Engineer: The target is a DUF6884 domain-containing protein from Pyrobaculum, possibly a single domain of it: MYSVVTNCTAEKLGVAAPARELYRGPSVRRIAKVVDEARAAGIPAALYIISARYGLVREDEVLEPYDETLSGRSPEEIKSWARAVGLLDAVDKLAERSTVVVVASKPYYTAVEEVVCRRGLYVLAPYRACGRWIKTGNFNKHIALRSLLMSLSDGGSPPSHEESRNLRRRRV

The starting design is an 84-residue minibinder: MRLTPEEERMLREDLGEGMTLEKFLAYVAEYAEPVAGLPDAEVIERYVALRRKVDAGEIDEEDEDNYFILGTSIAQRLLEAARR

The two are predicted to dock like this:
């Protein structure tokens, strides 16, 4: 079982909707499509979204639209908020029952960084991250996610960015 | 559409190592709505401005999605130009 954790988007439907449908920006839509493809291929995957208002939400959870964002907050403000809304505890519980893959923008990664570090969770990101960090470009996180889920389902773990450096040292 | 070497480097980094324009666009075609009605120079200028915000850690969710849309628009225009 794989739990894919991503950020919310600013663009939202104007009415209550399941979280997966509420967030209209390409950040969520790209990741949701990969989760669909994984499930269609028989990989047990679920999508979770870090909501700046609601904390960690399942993809099918019906939510009201809102304007809150983590962007522009200091790292300390984001971490204080994450504790207060129970986000860290929720991700910690996900990690007990699934392999967690974080694929989120920097403020939303910051919100879960403590549990990523503690549990050694997978992170797909263009920025340096804790856990099993796999470096991506800014636009190809969903492609990297597809590759990771396919690799993990074949009974292997892809190397982390740190672990794979020896295999790719001739790159400049 | 023509990019400077620095702009080409930015886009290559964003797309990821080993990614061609055609392969990238095949993955994003369904949910990438290219920017229409803007000249190439303006699309590039806005892309570079948002990349600088990303590098500085100063980007919000709306700007982050716009950044992806602008980069996708550049990739599409480059591919179209190469096919002429």

What does the site look like?

Analyst: Every structure and outcome here is a prediction, with no measurement behind it. The site mixes nonpolar target residues, including Pro26, Phe139 and Ile143, with basic ones, including Arg29, Arg30, Lys33 and Arg146. Binder helix 1 meets the target loop from Asn138 to Asn140, helix 2 lies against the helices bearing those basic residues, and helix 4 stretches from the target's Phe139 past Pro26 to Tyr108. Each trial is compared with the template, meaning the best design so far.

Engineer: What does D14V do in binder helix 1?

Analyst: It ranks lower than the starting design. The binder's Asp14 rests against the target's Asn138 and Phe139, hydrogen bonding backbone to backbone with them and also bonding to Asn138 separately. Valine keeps none of this and only grazes the target's Asn140 and Arg170. Its branched, nonpolar side chain cannot hydrogen bond and may disturb the backbone pairing too. New contacts from the binder's Tyr27 to the target's Glu37 and His142 apparently do not compensate.

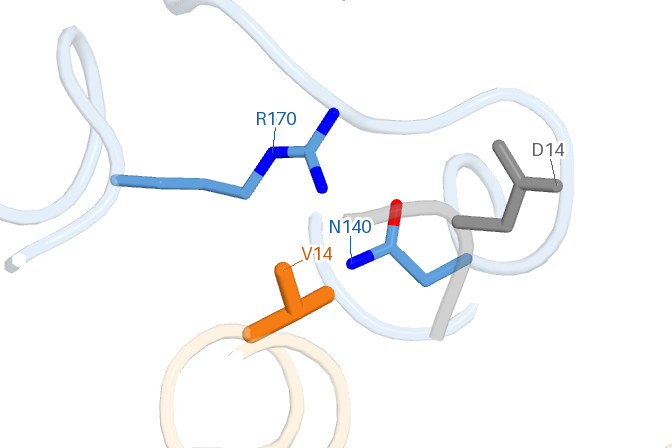
D14V with target Asn140 and Arg170, the old binder laid onto the new pose; close-ups show the old side chain gray, the new one orange and target residues blue. Dashes in these pictures mark polar contacts in a single prediction; the text goes by what most predictions agree on, which may be fewer bonds.

Engineer: And D65F, in helix 4?

Analyst: The modelled interaction gets weaker. The binder's Asp65 sits against the target's Gly25 and Pro26 and hydrogen bonds to both the backbone and side chain of Ser27. Phenylalanine retains only the contact with Pro26. A small carboxylate suits the start of a target helix, where backbone amides lack partners, and a ring probably cannot fill that role.

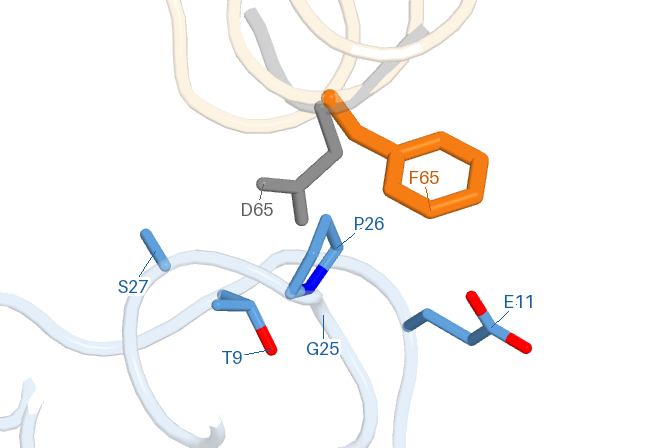
D65F with target Thr9, Glu11, Gly25, Pro26 and Ser27.

Engineer: How does I69M fare, a turn further along?

Analyst: It ranks about level with the template. The binder's Ile69 leans on the target's Pro26, whereas the more flexible methionine just brushes it. Loosening that contact seems to cost little, and the template keeps isoleucine.

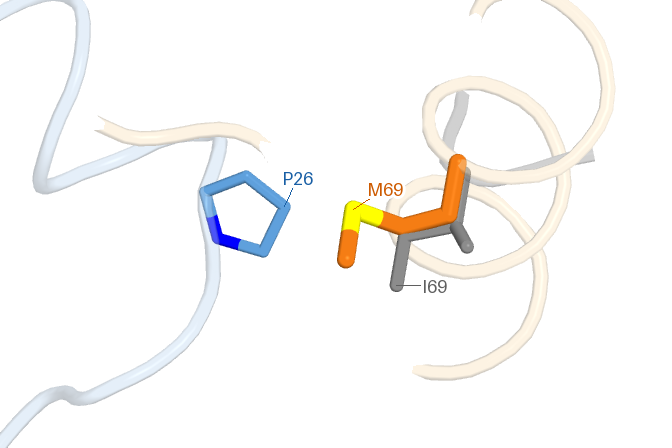
I69M with target Pro26.

Engineer: What about I69V at the same position?

Analyst: Predicted binding is essentially unchanged. Valine, a carbon shorter, has no lasting contact with the target, and the binder's Tyr27 also comes away from the target's Arg146. As with methionine, this suggests that reaching the target's Pro26 from here contributes little.

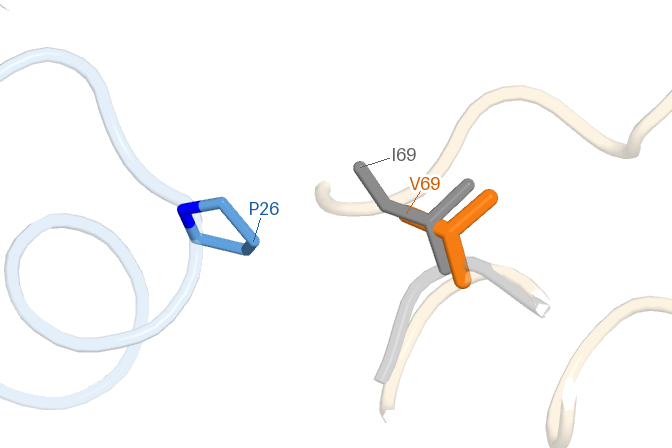
I69V beside target Pro26.

Engineer: What happens with D14Y?

Analyst: This variant is predicted to bind more weakly. Tyrosine loses aspartate's hydrogen bonds to the target loop and finds no stable partner, and the binder shifts. Its Leu15, Phe24 and Tyr27 let go of the target's Asn140, Phe139 and Ile143, respectively. Instead, binder Val54 and Ile59 meet Phe139, and binder Glu58 forms a salt bridge with target Lys106. The bulky ring probably cannot fit the close pairing that aspartate supports.

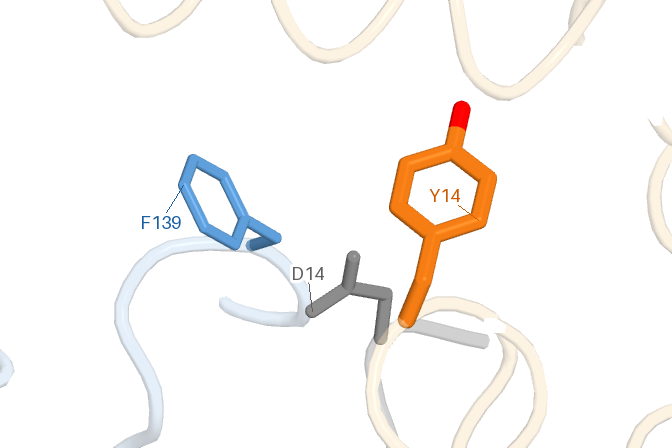
D14Y with target Phe139, the old binder laid onto the new pose.

Engineer: How does F24Y in helix 2 compare?

Analyst: The ranking hardly moves. Either ring lies against the target's Phe139, so the added hydroxyl appears to be tolerated. The binder's Tyr67 gains a hydrogen bond to the target's Asn138, without an evident benefit, and the replacement is not carried forward.

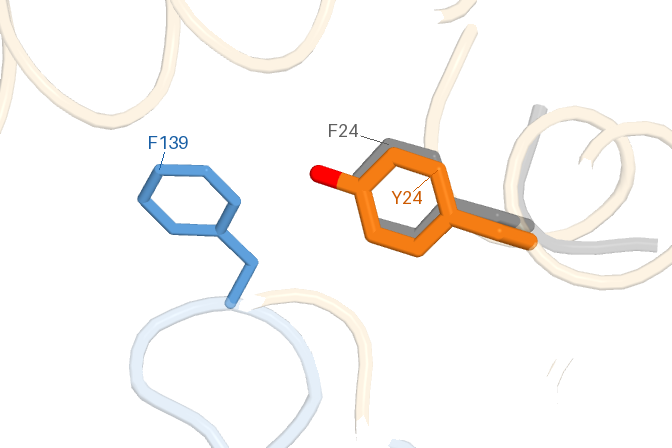
F24Y with target Phe139.

Engineer: And I59M, in the loop before helix 4?

Analyst: The modelled interaction stays much the same. The binder's Ile59 only skims the target's Ser71, and methionine makes similarly faint contact with the target's Ser71 and Pro107. Neither seems to bury enough surface to matter, so the starting design remains the template.

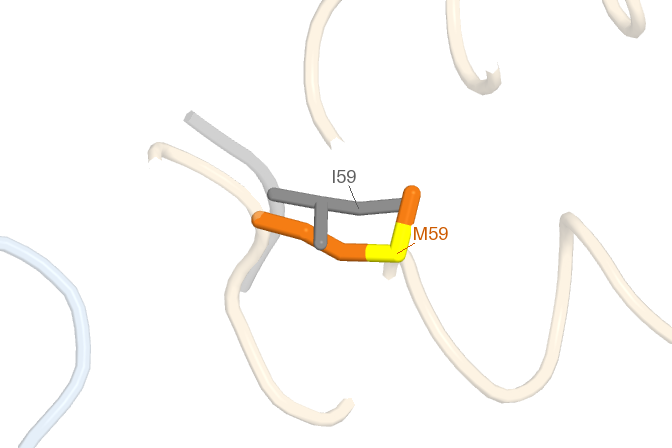
I59M, with no target residue near enough to draw.

Engineer: Where does D14I land?

Analyst: It ranks lower than the template. Isoleucine still rests on the target's Phe139, but aspartate's hydrogen bonds to that loop are gone. Elsewhere, the binder's Glu30 loses its salt bridge with target Lys33, while binder Tyr27 picks up target Glu37 and His142. Nonpolar contact alone seems a poor substitute for the hydrogen bonding at position 14.

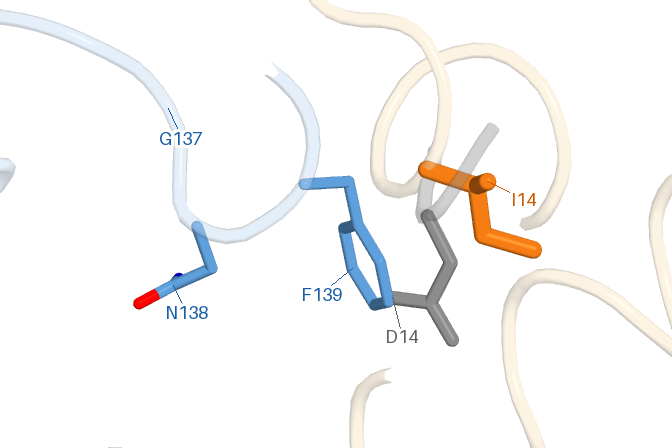
D14I with target Gly137, Asn138 and Phe139.

Engineer: What does G57D do, in the loop between helices 3 and 4?

Analyst: It ranks higher and becomes the template. The binder's Gly57 has no side chain and no consistent contact with the target. Aspartate reaches the target's Lys106, lying against it and forming a salt bridge. Giving that positive charge an acidic partner is the likely source of the gain.

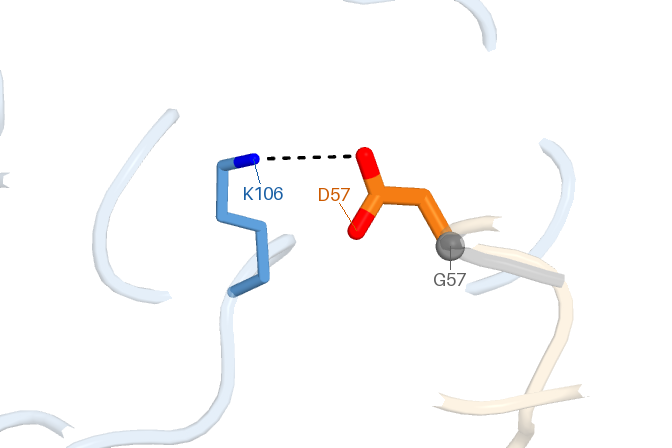
G57D with target Lys106.

Engineer: How about D14K on that template?

Analyst: The modelled interaction gets far weaker. Lysine gives up the bonds to the target's Asn138 and Phe139 and settles against nothing else. The binder moves, separating its Leu15 from target Asn140, its Met19 from target Ile143 and its Phe24 from target Phe139, though its Asp60 now meets target Ser71 and Pro107. A long, positive side chain probably suits neither the close loop pairing nor this largely basic site.

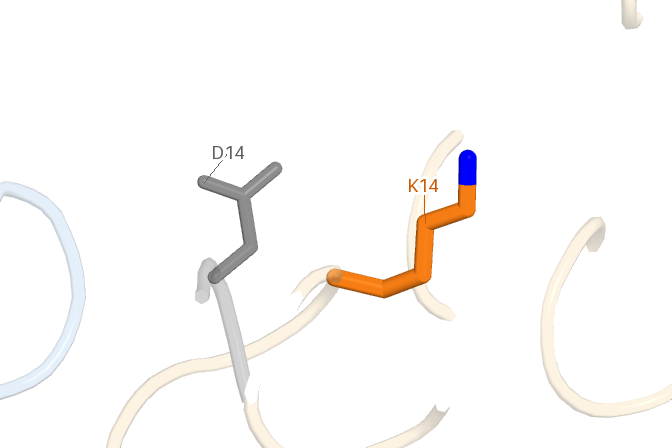
D14K, with the old binder laid onto the new pose and no target residue near enough to draw.

Engineer: What comes of Y27E in helix 2?

Analyst: This design is predicted to bind more tightly, so Y27E joins G57D in the template. The binder's Tyr27 lies against the target's His142, Ile143 and Arg146. Glutamate exchanges those contacts for a salt bridge with Arg146. It also sits near the target's Glu37, a like charge, but the attraction to arginine apparently outweighs both that repulsion and the loss of the ring.

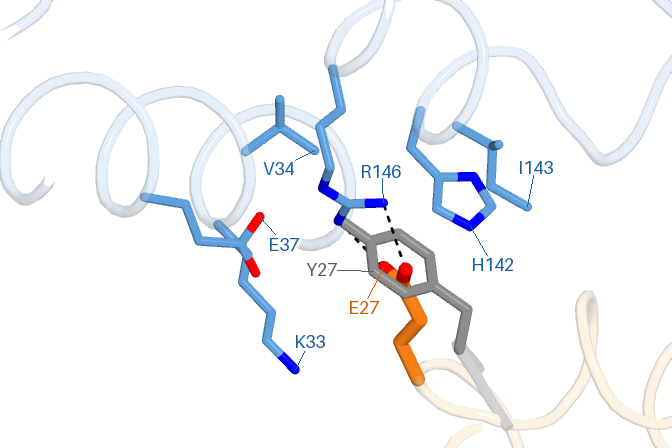
Y27E with target Lys33, Val34, Glu37, His142, Ile143 and Arg146.

Engineer: And F68E, in helix 4?

Analyst: That replacement ranks far lower. The binder's Phe68 nestles among the target's Pro26, Arg30 and Phe139. Glutamate forms a salt bridge with Arg30 and still touches Phe139, but loses Pro26. The binder's Tyr31 also leaves Pro26, and its Asp65 no longer hydrogen bonds to target Ser27. The ring probably fills the middle of the interface and positions its neighbours, which a charge pair does not make up for.

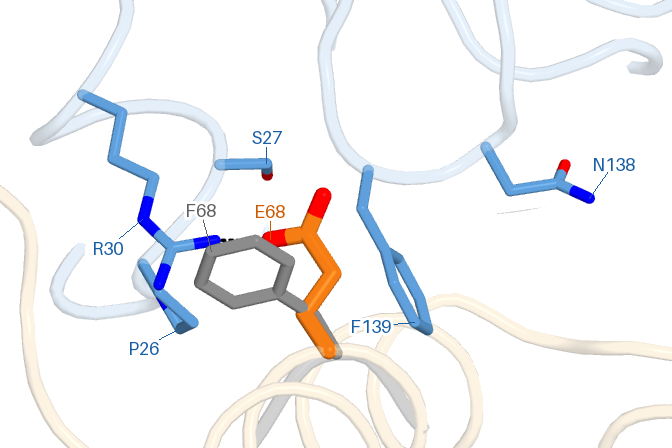
F68E with target Pro26, Ser27, Arg30, Asn138 and Phe139.

Engineer: What is the effect of V28Y in helix 2?

Analyst: Predicted binding gets weaker. The binder's Val28 sits against the target's His142, whereas tyrosine reaches the target's Arg30 and Ile143 instead. The contacts alone do not explain the drop, though the larger ring may crowd a space that valine fits comfortably.

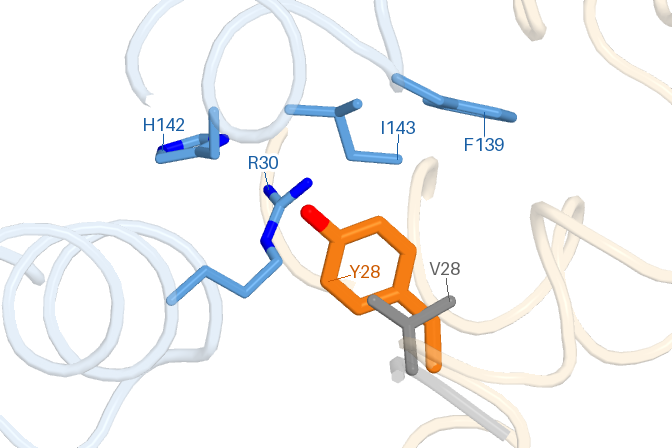
V28Y with target Arg30, Phe139, His142 and Ile143.

Engineer: How does M19R do, in the loop after helix 1?

Analyst: It is predicted to bind far more weakly. Both methionine and arginine lie against the target's Ile143, but with arginine, binder Asp14 loses its backbone bond to target Asn138 and binder Leu15 loses its bond to target Asn140. A positive charge on this nonpolar patch may push the neighbouring stretch of binder out of place. Distant new contacts, from binder Asp60 to target Ser71 and binder Glu62 to target Ala10, do not appear to offset that.

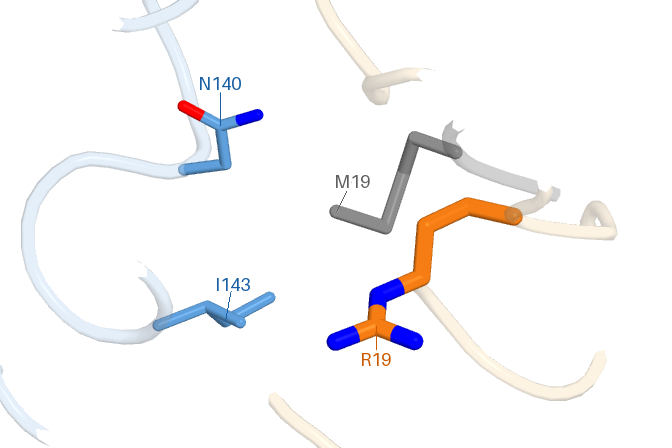
M19R with target Asn140 and Ile143.

Engineer: What does I69V do with G57D and Y27E in place?

Analyst: Again the ranking is about the same. Valine only brushes the target's Pro26, where isoleucine makes fuller contact. The position appears tolerant in this background too, and the template keeps Ile69.

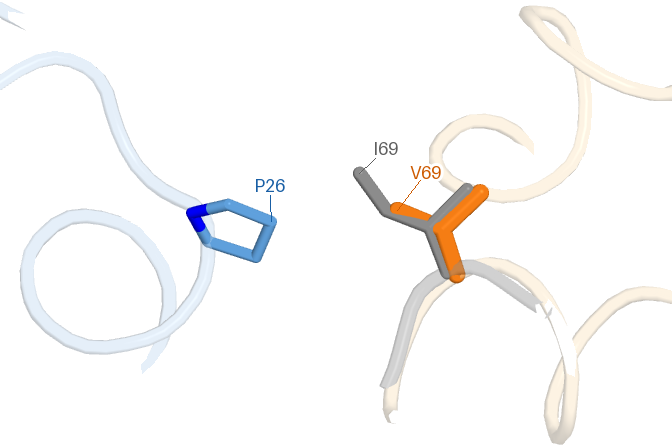
I69V with target Pro26.

Engineer: And E13S in helix 1?

Analyst: The modelled interaction holds steady. Glutamate and serine both just graze the target's Gly137 and Asn138, so this side chain seems to matter little despite sitting beside the binder's Asp14. The binder's Asp57 adds some contact with target Lys106, to no clear effect, and the replacement is not kept.

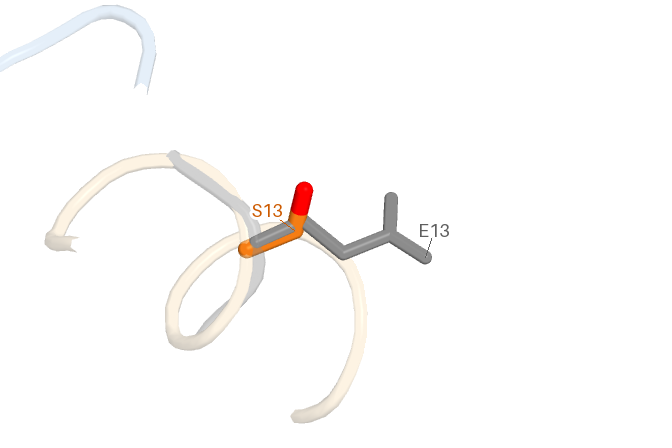
E13S, with no target residue near enough to draw.

Engineer: Which design is best overall?

Analyst: The one carrying G57D+Y27E, which ranks far higher than the start and has a confidently predicted interface: MRLTPEEERMLREDLGEGMTLEKFLAEVAEYAEPVAGLPDAEVIERYVALRRKVDADEIDEEDEDNYFILGTSIAQRLLEAARR

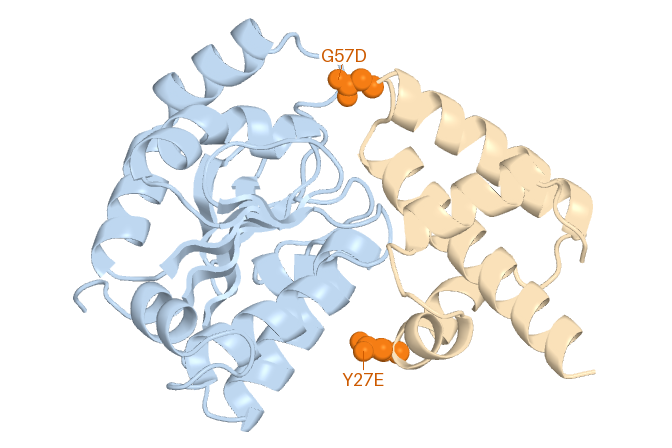
The whole final complex, with the target pale blue, the binder pale orange and the side chains of G57D+Y27E as orange spheres.

Engineer: What does this target want from a binder?

Analyst: The predictions favor a nonpolar centre surrounded by well-placed acidic side chains. Binder Asp14 pairs with the target's Asn138 and Phe139, and binder Asp65 hydrogen bonds to target Ser27. Binder Asp57 and Glu27 add salt bridges to target Lys106 and Arg146, respectively. Between these, the favored residues are an aromatic Phe68 among target Pro26, Arg30 and Phe139, an uncharged Met19 on target Ile143, and a compact Val28 on target His142.

The binder's Glu61 hydrogen bonds to target Thr69, Ser71 and Tyr108, and its Tyr31, Tyr47 and Tyr67 add ring contacts, but no trial tests their importance. Binder positions 13, 24, 59 and 69 tolerate the replacements tried without gaining from them.

The predictions argue against nonpolar or bulky side chains at 14 and 65, positive charges at 14 and 19, and a large ring at 28. They also argue against trading the central ring at 68 for an acid, even one that forms a salt bridge.